How does a binder grip a surface where greasy side chains lie interleaved with charged ones? This site on a universal stress protein from Actinomycetes sets valines, alanine and tryptophans beside acids and arginines, so covering the first group risks stripping water from the second. The binder is a nanobody of 112 residues.

Target sequence: MNPTGPVLVGIDSSENAKSALRWAAGYARHVGVDVEAVIAWDVPATYGYAMVTTPDPPEYEEFAAAALRSTVLEVLGEDAAVVQRTVRGHPAQVLVEATWVASLLVVGSRGHGSWGAALLGSVSQHCVQQAHCPVVVIPHGVTA

Starting nanobody: EVQLVESGGGLVQAGGSLRLSCVASGIDISYSILAWYRQPPGNERDWVATILGEYTGYADSVKGRFTVSRDNAKNTLYLQMNSLEPEDTATYYCWDFYDRIWGQGTLVTVSS

Modelled complex:
Amino acid sequence: MNPTGPVLVGIDSSENAKSALRWAAGYARHVGVDVEAVIAWDVPATYGYAMVTTPDPPEYEEFAAAALRSTVLEVLGEDAAVVQRTVRGHPAQVLVEATWVASLLVVGSRGHGSWGAALLGSVSQHCVQQAHCPVVVIPHGVTA
Amino acid sequence: EVQLVESGGGLVQAGGSLRLSCVASGIDISYSILAWYRQPPGNERDWVATILGEYTGYADSVKGRFTVSRDNAKNTLYLQMNSLEPEDTATYYCWDFYDRIWGQGTLVTVSS
């Protein structure tokens, strides 16, 4: 972990991720570190025997980057001082590995059931258990 | 196929410097999280440094002495090691997060 590193925020297309981004931006401004919004992407596996899938990263990366840009614009507006990063890999694994360079990871919880805010989705649960920096989980429905 | 090839290791006196390189092929490192690890003789492999974009993280034992960097045009990861100590003696490995792949390693020996 890096105590003066950015606050990382995990982004998918959910409303909960938008709440996480809003909270992280406010927090990072108060403590004087960067915000880095991270979206994970990958290339679908090719069906077949032992076939080597030729990566086509620019196309899938571009879709992820556009989604991230749209999310940051919606939540924080134009000219927001947020570093936007696409990283290839599985979302939970990407976020955990990125915590080596970060001071804090902020993620939304995924969904909730009859338990309310105690329910964690698989990504947030993995991050809480495996991260290399502190983790903040923003429950569904919480407004920053 | 993905390959990582480390180079730049050798014998150096305490207080000296070395620069390690890791040339990647079969991946584009601009999309990747990359790291350096080291394995001292007879010991387990330890984390040294990680790089993601412009952000870096270091193990406490190397902070201020080591700098990780990359050159995306050359698809190469670097580790600049300054003020070397005998305790830095190890085989140094670069590691690619996405593919879970290690290089062959490059030996650094620091003599007193």

Every structure and binding outcome here is computed, not measured. Numbering runs sequentially along each chain, following no antibody scheme. Each trial changes the working design, the best nanobody so far, and the contact partners named belong to the target.

How is binding affected by arginine in place of Glu54, glutamine in place of Tyr55 and arginine in place of Phe97? In CDR2, Glu54 pairs with target Arg85, while Tyr55 lies against Pro6, Glu36, Val83 and Val101 and hydrogen-bonds to Asp34. In CDR3, Phe97 covers target Gln93, Val94 and Glu97.

Predicted binding is greatly impaired, and no reliable complex emerges. Losing two aromatic rings may be responsible, but the changes cannot be separated.

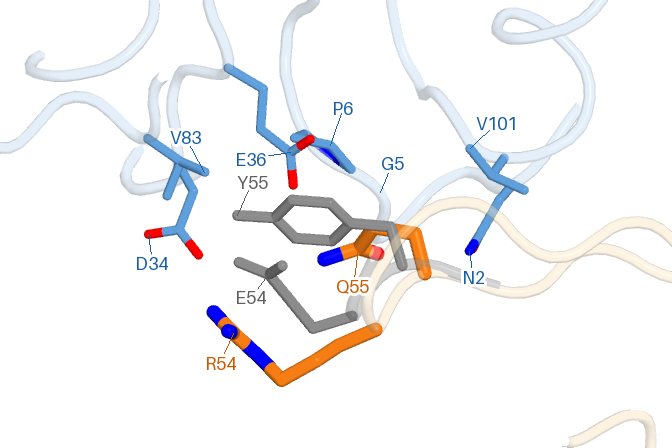
Glutamine in place of Tyr55 and arginine in place of Glu54 near target Asp34 and Val83, with old side chains gray, new ones orange and target residues blue. These views use one predicted model apiece and draw its polar contacts as dashes; only those that persist from model to model count as bonds in the text.

Does serine in place of Thr56, whose backbone hydrogen-bonds to target Asn2, give better affinity?

No, predicted affinity is about equal, and the working design stays. The bond survives, and binder Leu52 gains contact with Val101. A backbone interaction presumably has little need of threonine's methyl group.

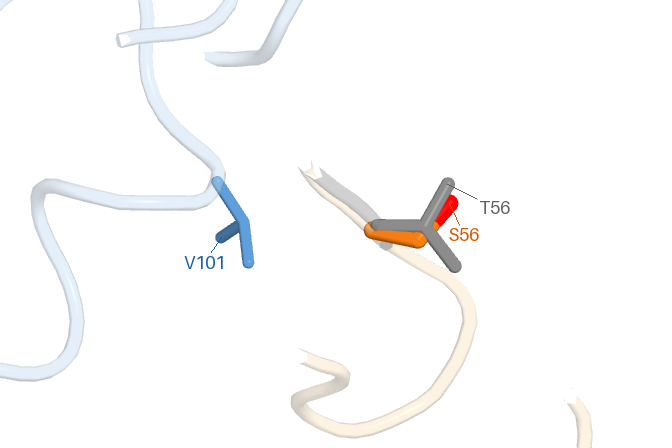
Serine in place of Thr56, with target Val101.

What verdict suits asparagine in place of Tyr31, tyrosine in place of Leu52 and threonine in place of Phe97? Tyr31, in CDR1, rests on target Trp41 and Glu61 and shares a backbone hydrogen bond with Arg88. Leu52 meets Arg85, Val87 and Ala98, and Phe97 covers the helix bearing Val94.

Unfavourable: predicted binding drops sharply. Asn31 hydrogen-bonds to Glu61, Tyr52 to Glu36 and Thr97 to the Arg88 backbone, but binder Tyr55 loses its packing against Asp34, Glu36 and Val83. The new polar bonds may not repay the disturbed fit.

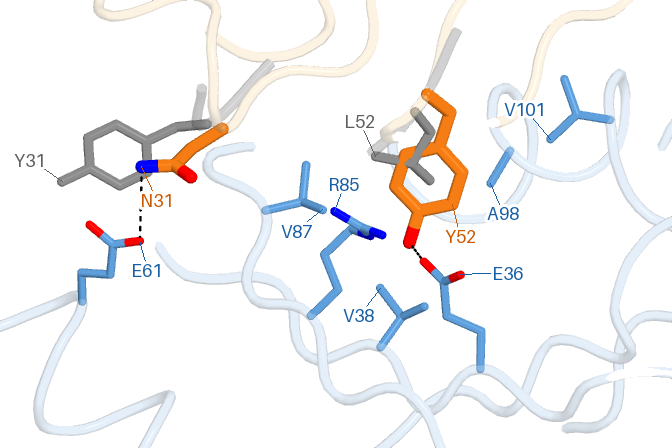
Tyrosine in place of Leu52 and asparagine in place of Tyr31, with target Glu36, Glu61 and Arg85.

What follows from tyrosine in place of Phe97, the ring lying on target Gln93, Val94 and Glu97?

Modelled binding is severely impaired, leaving the nanobody's placement uncertain. Only a hydroxyl is added, which suggests that this spot lacks either room or a partner for it.

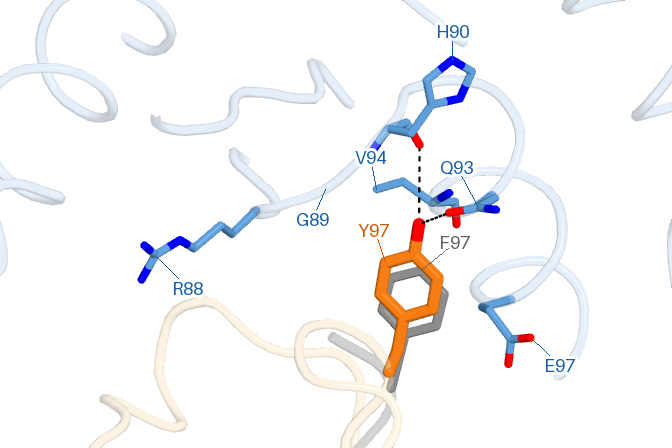
Tyrosine in place of Phe97, with target Gln93, Val94 and Glu97.

Does affinity improve with threonine in place of Gly53, histidine in place of Tyr55 and valine in place of Thr56? Gly53 grazes target Arg85, Tyr55 spans the patch around Pro6 and Val83, and Thr56 bonds to Asn2.

No, predicted affinity is far poorer. Thr53 and His55 both hydrogen-bond to Glu36, and Val56 keeps the backbone bond. However, His55 does not reach Val83, binder Thr50 loses Val101, and binder Leu52 trades Val87 for Glu36 and Val101. Extra hydrogen bonds again seem a poor exchange for the original packing.

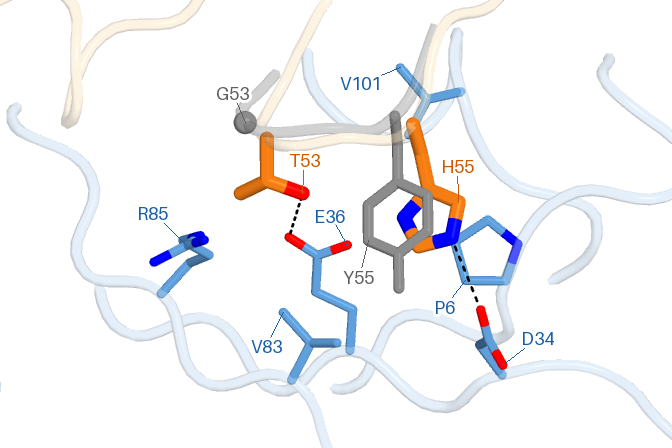
Histidine in place of Tyr55 and threonine in place of Gly53, with target Asp34, Glu36 and Arg85.

How would you judge asparagine in place of Tyr31, valine in place of Gly57 and arginine in place of Tyr98? Tyr31 meets target Trp41, and Gly57 skims Asn2, Trp100 and Val101. Tyr98 lies against Asp42, Arg88 and Gly89, hydrogen-bonding to the first two.

Unfavourable: computed binding falls steeply, with no dependable structure. Repulsion between the new arginine and target Arg88 is one possible cause.

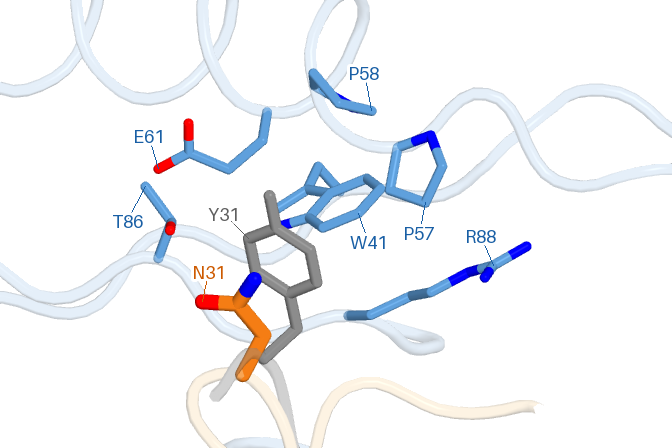
Asparagine in place of Tyr31, overlaid on the earlier pose beside target Trp41, Glu61 and Arg88.

What happens with asparagine in place of Tyr31, valine in place of Gly57 and, this time, asparagine in place of Tyr98? Both tyrosines engage target Arg88, and the glycine sits near Trp100.

Predicted binding is again greatly impaired, and the complex remains unresolved. Repulsion therefore cannot explain both results; the lost rings or the added bulk at binder position 57 are likelier shared causes.

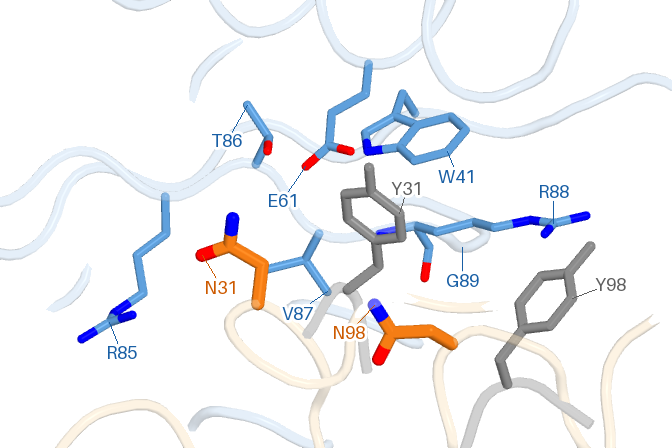
Asparagine in place of both Tyr31 and Tyr98, with target Trp41, Glu61 and Arg88.

Does glutamine in place of Tyr31 give better affinity? The tyrosine leans on target Trp41 and Glu61 and bonds to Arg88, backbone to backbone.

Yes, predicted affinity is better, and Gln31 enters the working design. It only brushes Glu61, Arg85 and Thr86, so the contacts do not explain the gain. The tyrosine is apparently dispensable.

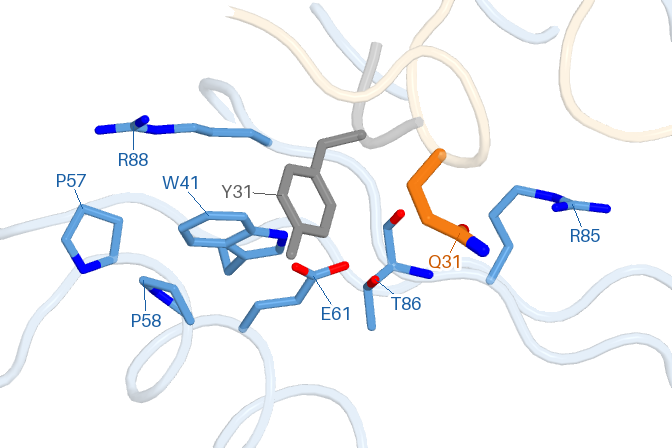
Glutamine in place of Tyr31, with target Trp41, Glu61, Arg85 and Thr86.

What is your verdict on aspartate in place of Tyr55, serine in place of Gly57 and asparagine in place of Tyr98? Tyr55 contacts target Asp34 and Glu36, Gly57 lies near Trp100, and Tyr98 links Asp42 and Arg88.

Unfavourable: expected binding goes far down. Asp55 forms a salt bridge with Arg85 but sits close to the like charge of Glu36. Ser57 bonds to the backbones of Met1 and Trp100, and binder Asp99 pairs with Arg88, while Asn98 makes little contact. Repulsion and the missing rings probably outweigh these additions.

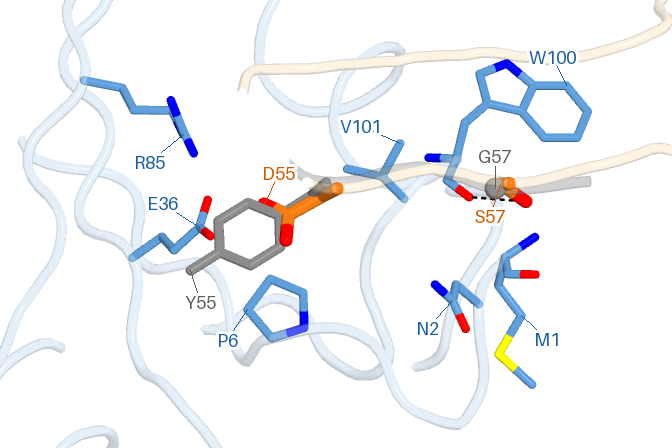
Aspartate in place of Tyr55 and serine in place of Gly57, with target Met1, Glu36, Arg85 and Trp100.

How does binding respond to glutamine in place of Phe97, which covers target Val94 and its helical neighbours?

It is predicted to be badly impaired, with no trustworthy pose. A flexible amide probably cannot reproduce the flat, nonpolar face that phenylalanine offers the helix.

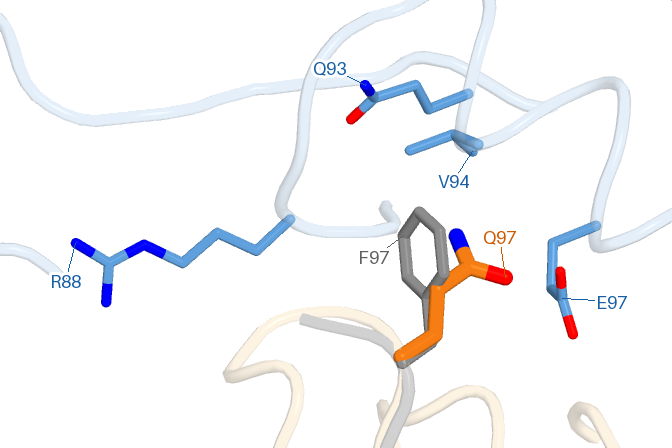
Glutamine in place of Phe97, overlaid on the earlier pose beside target Gln93, Val94 and Glu97.

Is affinity better with serine in place of Tyr55, tyrosine in place of Gly57 and leucine in place of Trp95? Tyr55 covers target Pro6 and Val101, Gly57 skims Trp100 and Val101, and Trp95 rests on Glu97.

No, computed affinity is much poorer, and the contacts cannot be read reliably. Two large side chains shrink while a ring arrives where there was no side chain, so both gaps and crowding are plausible.

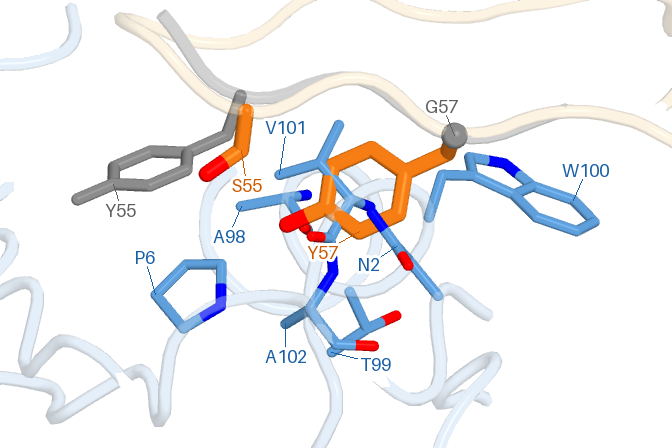
Serine in place of Tyr55 and tyrosine in place of Gly57, overlaid on the earlier pose beside target Pro6, Trp100 and Val101.

How would you rate aspartate in place of Leu52, which nestles against target Arg85, Val87 and Ala98?

Unfavourable: predicted binding drops heavily, without a settled pose. Although Arg85 offers an opposite charge, burying a carboxylate beside valine and alanine is likely to be costly.

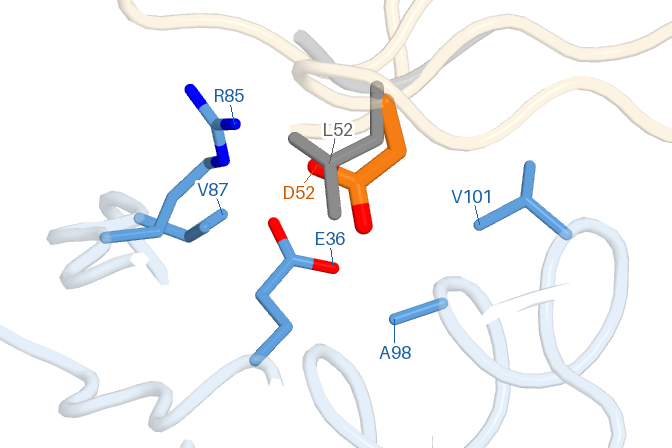
Aspartate in place of Leu52, overlaid on the earlier pose beside target Arg85, Val87 and Ala98.

What is the effect of uncharged asparagine in place of Leu52, against the same target Arg85, Val87 and Ala98?

Modelled binding is severely impaired here too, with no convincing complex. Asparagine is roughly leucine's shape, so the trouble at this position seems to be polarity more generally than charge.

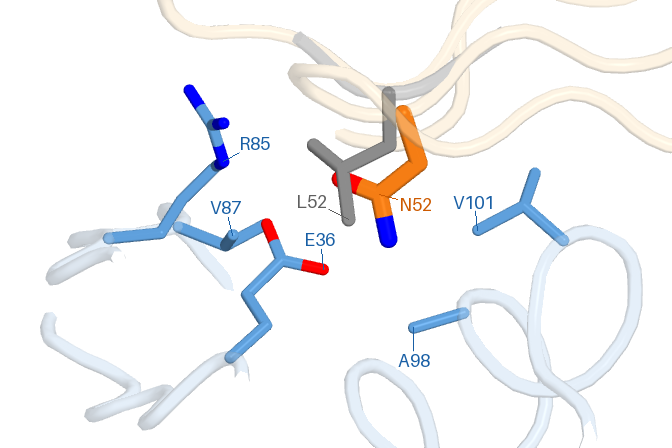
Asparagine in place of Leu52, overlaid on the earlier pose beside target Val87, Ala98 and Val101.

Does affinity rise with asparagine in place of Leu52, aspartate in place of Gly53 and tryptophan in place of Phe97? Leu52 meets target Val87 and Ala98, Gly53 grazes Arg85, and Phe97 covers Val94.

No, expected affinity is far poorer, and the placement is uncertain. Asn52 alone already causes a large predicted loss, so this trial says little about the other two changes.

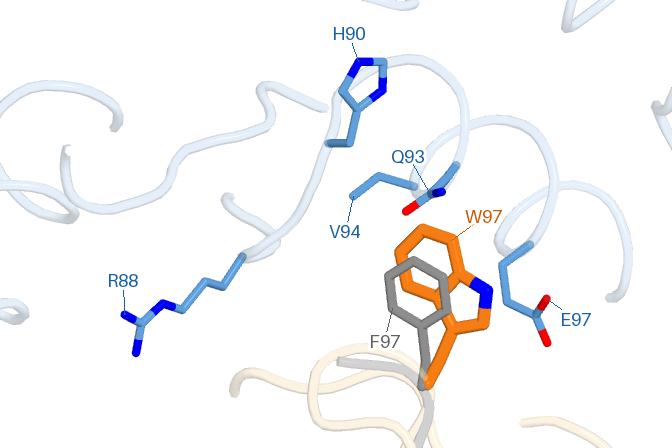
Tryptophan in place of Phe97, overlaid on the earlier pose beside target Gln93, Val94 and Glu97.

What verdict fits arginine in place of Gly53, threonine in place of Glu54 and arginine in place of Tyr55? Gly53 lies near target Arg85, Glu54 pairs with it, and Tyr55 bonds to Asp34 while covering Pro6 and Val101.

Unfavourable: predicted binding falls greatly, and no clear pose results. Despite the nearby acids, arginines may be repelled by Arg85 and substitute poorly for the ring.

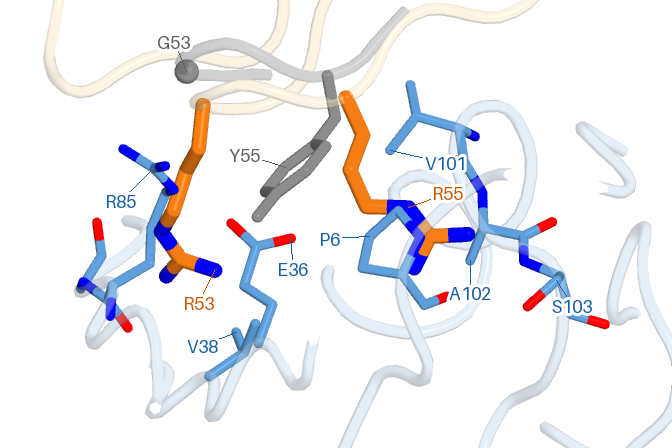
Arginine in place of both Tyr55 and Gly53, overlaid on the earlier pose beside target Glu36, Arg85 and Val101.

How would you characterise binding with alanine in place of Thr56, histidine in place of Phe97 and asparagine in place of Tyr98? Thr56 bonds to target Asn2, Phe97 lies over Val94, and Tyr98 bonds to Asp42 and Arg88.

It is greatly impaired in the prediction. Ala56 keeps the backbone bond and His97 touches the same residues as phenylalanine, but Asn98 retains only packing against Arg88. Binder Ile33 gains Val94, and binder Asp99 pairs with Arg88. The more polar ring, the lost tyrosine contacts or both may account for the decline.

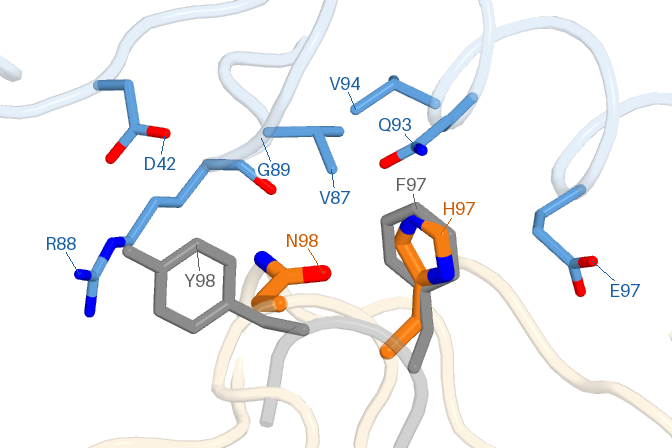
Histidine in place of Phe97 and asparagine in place of Tyr98, with target Asp42, Arg88 and Val94.

Does affinity improve with tryptophan in place of Gln31, lysine in place of Glu54 and lysine in place of Arg100? Gln31 brushes target Glu61, Arg85 and Thr86, Glu54 forms a salt bridge with Arg85, and Arg100 hydrogen-bonds to Gln93.

Yes, predicted affinity is better, and all three changes join the working design. Trp31 lies against Trp41, Pro57, Pro58 and Glu61 and restores the backbone bond with Arg88, while binder Leu52 gains Val101. The lysines make only glancing contact, giving up the salt bridge and the Gln93 bond. The broad indole surface plausibly drives the gain, though no trial isolates it.

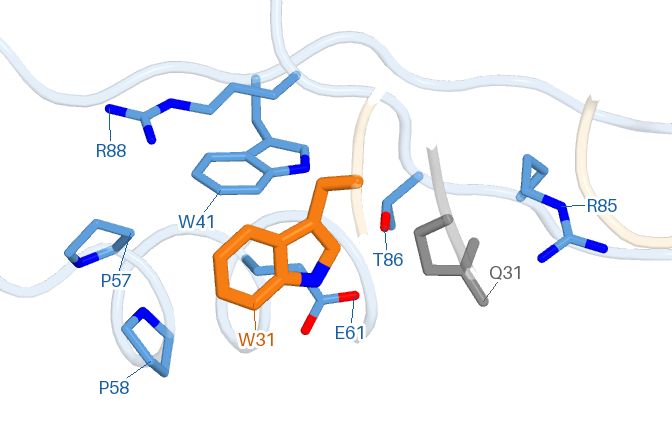
Tryptophan in place of Gln31, with target Trp41, Pro57, Pro58 and Glu61.

How would you judge arginine in place of Ile33, the CDR1 residue seated on target Val87, Glu97 and Ala98?

Unfavourable: computed binding goes far down. The nanobody adopts a different pose, in which Arg33 pairs with Glu36 and bonds to the Ala98 backbone. The long, charged side chain probably cannot fit isoleucine's seat, and the working design stays.

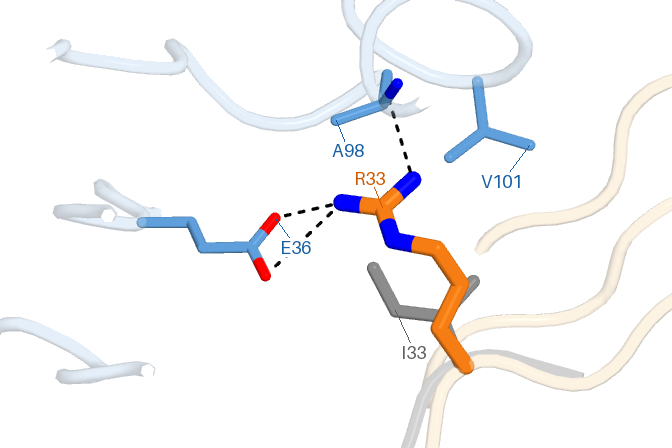
Arginine in place of Ile33, with the old binder overlaid on the new pose beside target Glu36, Ala98 and Val101.

The best design overall carries Trp31, Lys54 and Lys100 and is predicted to bind better than the start, with a confidently modelled interface.

Final nanobody: EVQLVESGGGLVQAGGSLRLSCVASGIDISWSILAWYRQPPGNERDWVATILGKYTGYADSVKGRFTVSRDNAKNTLYLQMNSLEPEDTATYYCWDFYDKIWGQGTLVTVSS

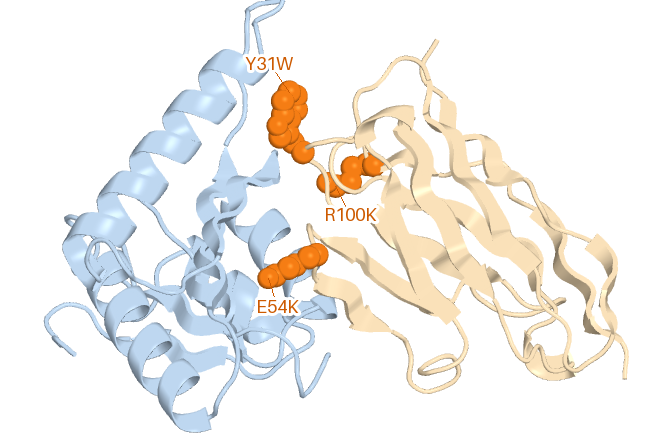
The final complex, with the target pale blue, the binder pale orange and side chains that differ from the start as orange spheres.

The predictions favour a nonpolar centre: binder Ile33 and Leu52 around target Ala98, and an unsubstituted phenylalanine at binder position 97 over target Val94. Framework Trp47 and CDR2 Thr50 cover target Trp100 but remain untested. Binder Tyr55 and Tyr98 combine packing with hydrogen bonds to charged residues and appear worth keeping, although they are only ever changed alongside other positions.

Binder position 31 has room for improvement, accepting glutamine or, together with the two lysines, a tryptophan that reaches the target's prolines. Position 56 tolerates serine, and the polar links at positions 54 and 100 seem expendable in the final combination. The predictions argue against putting polar or charged groups in the centre, and against trading well-fitted packing for extra hydrogen bonds or salt bridges.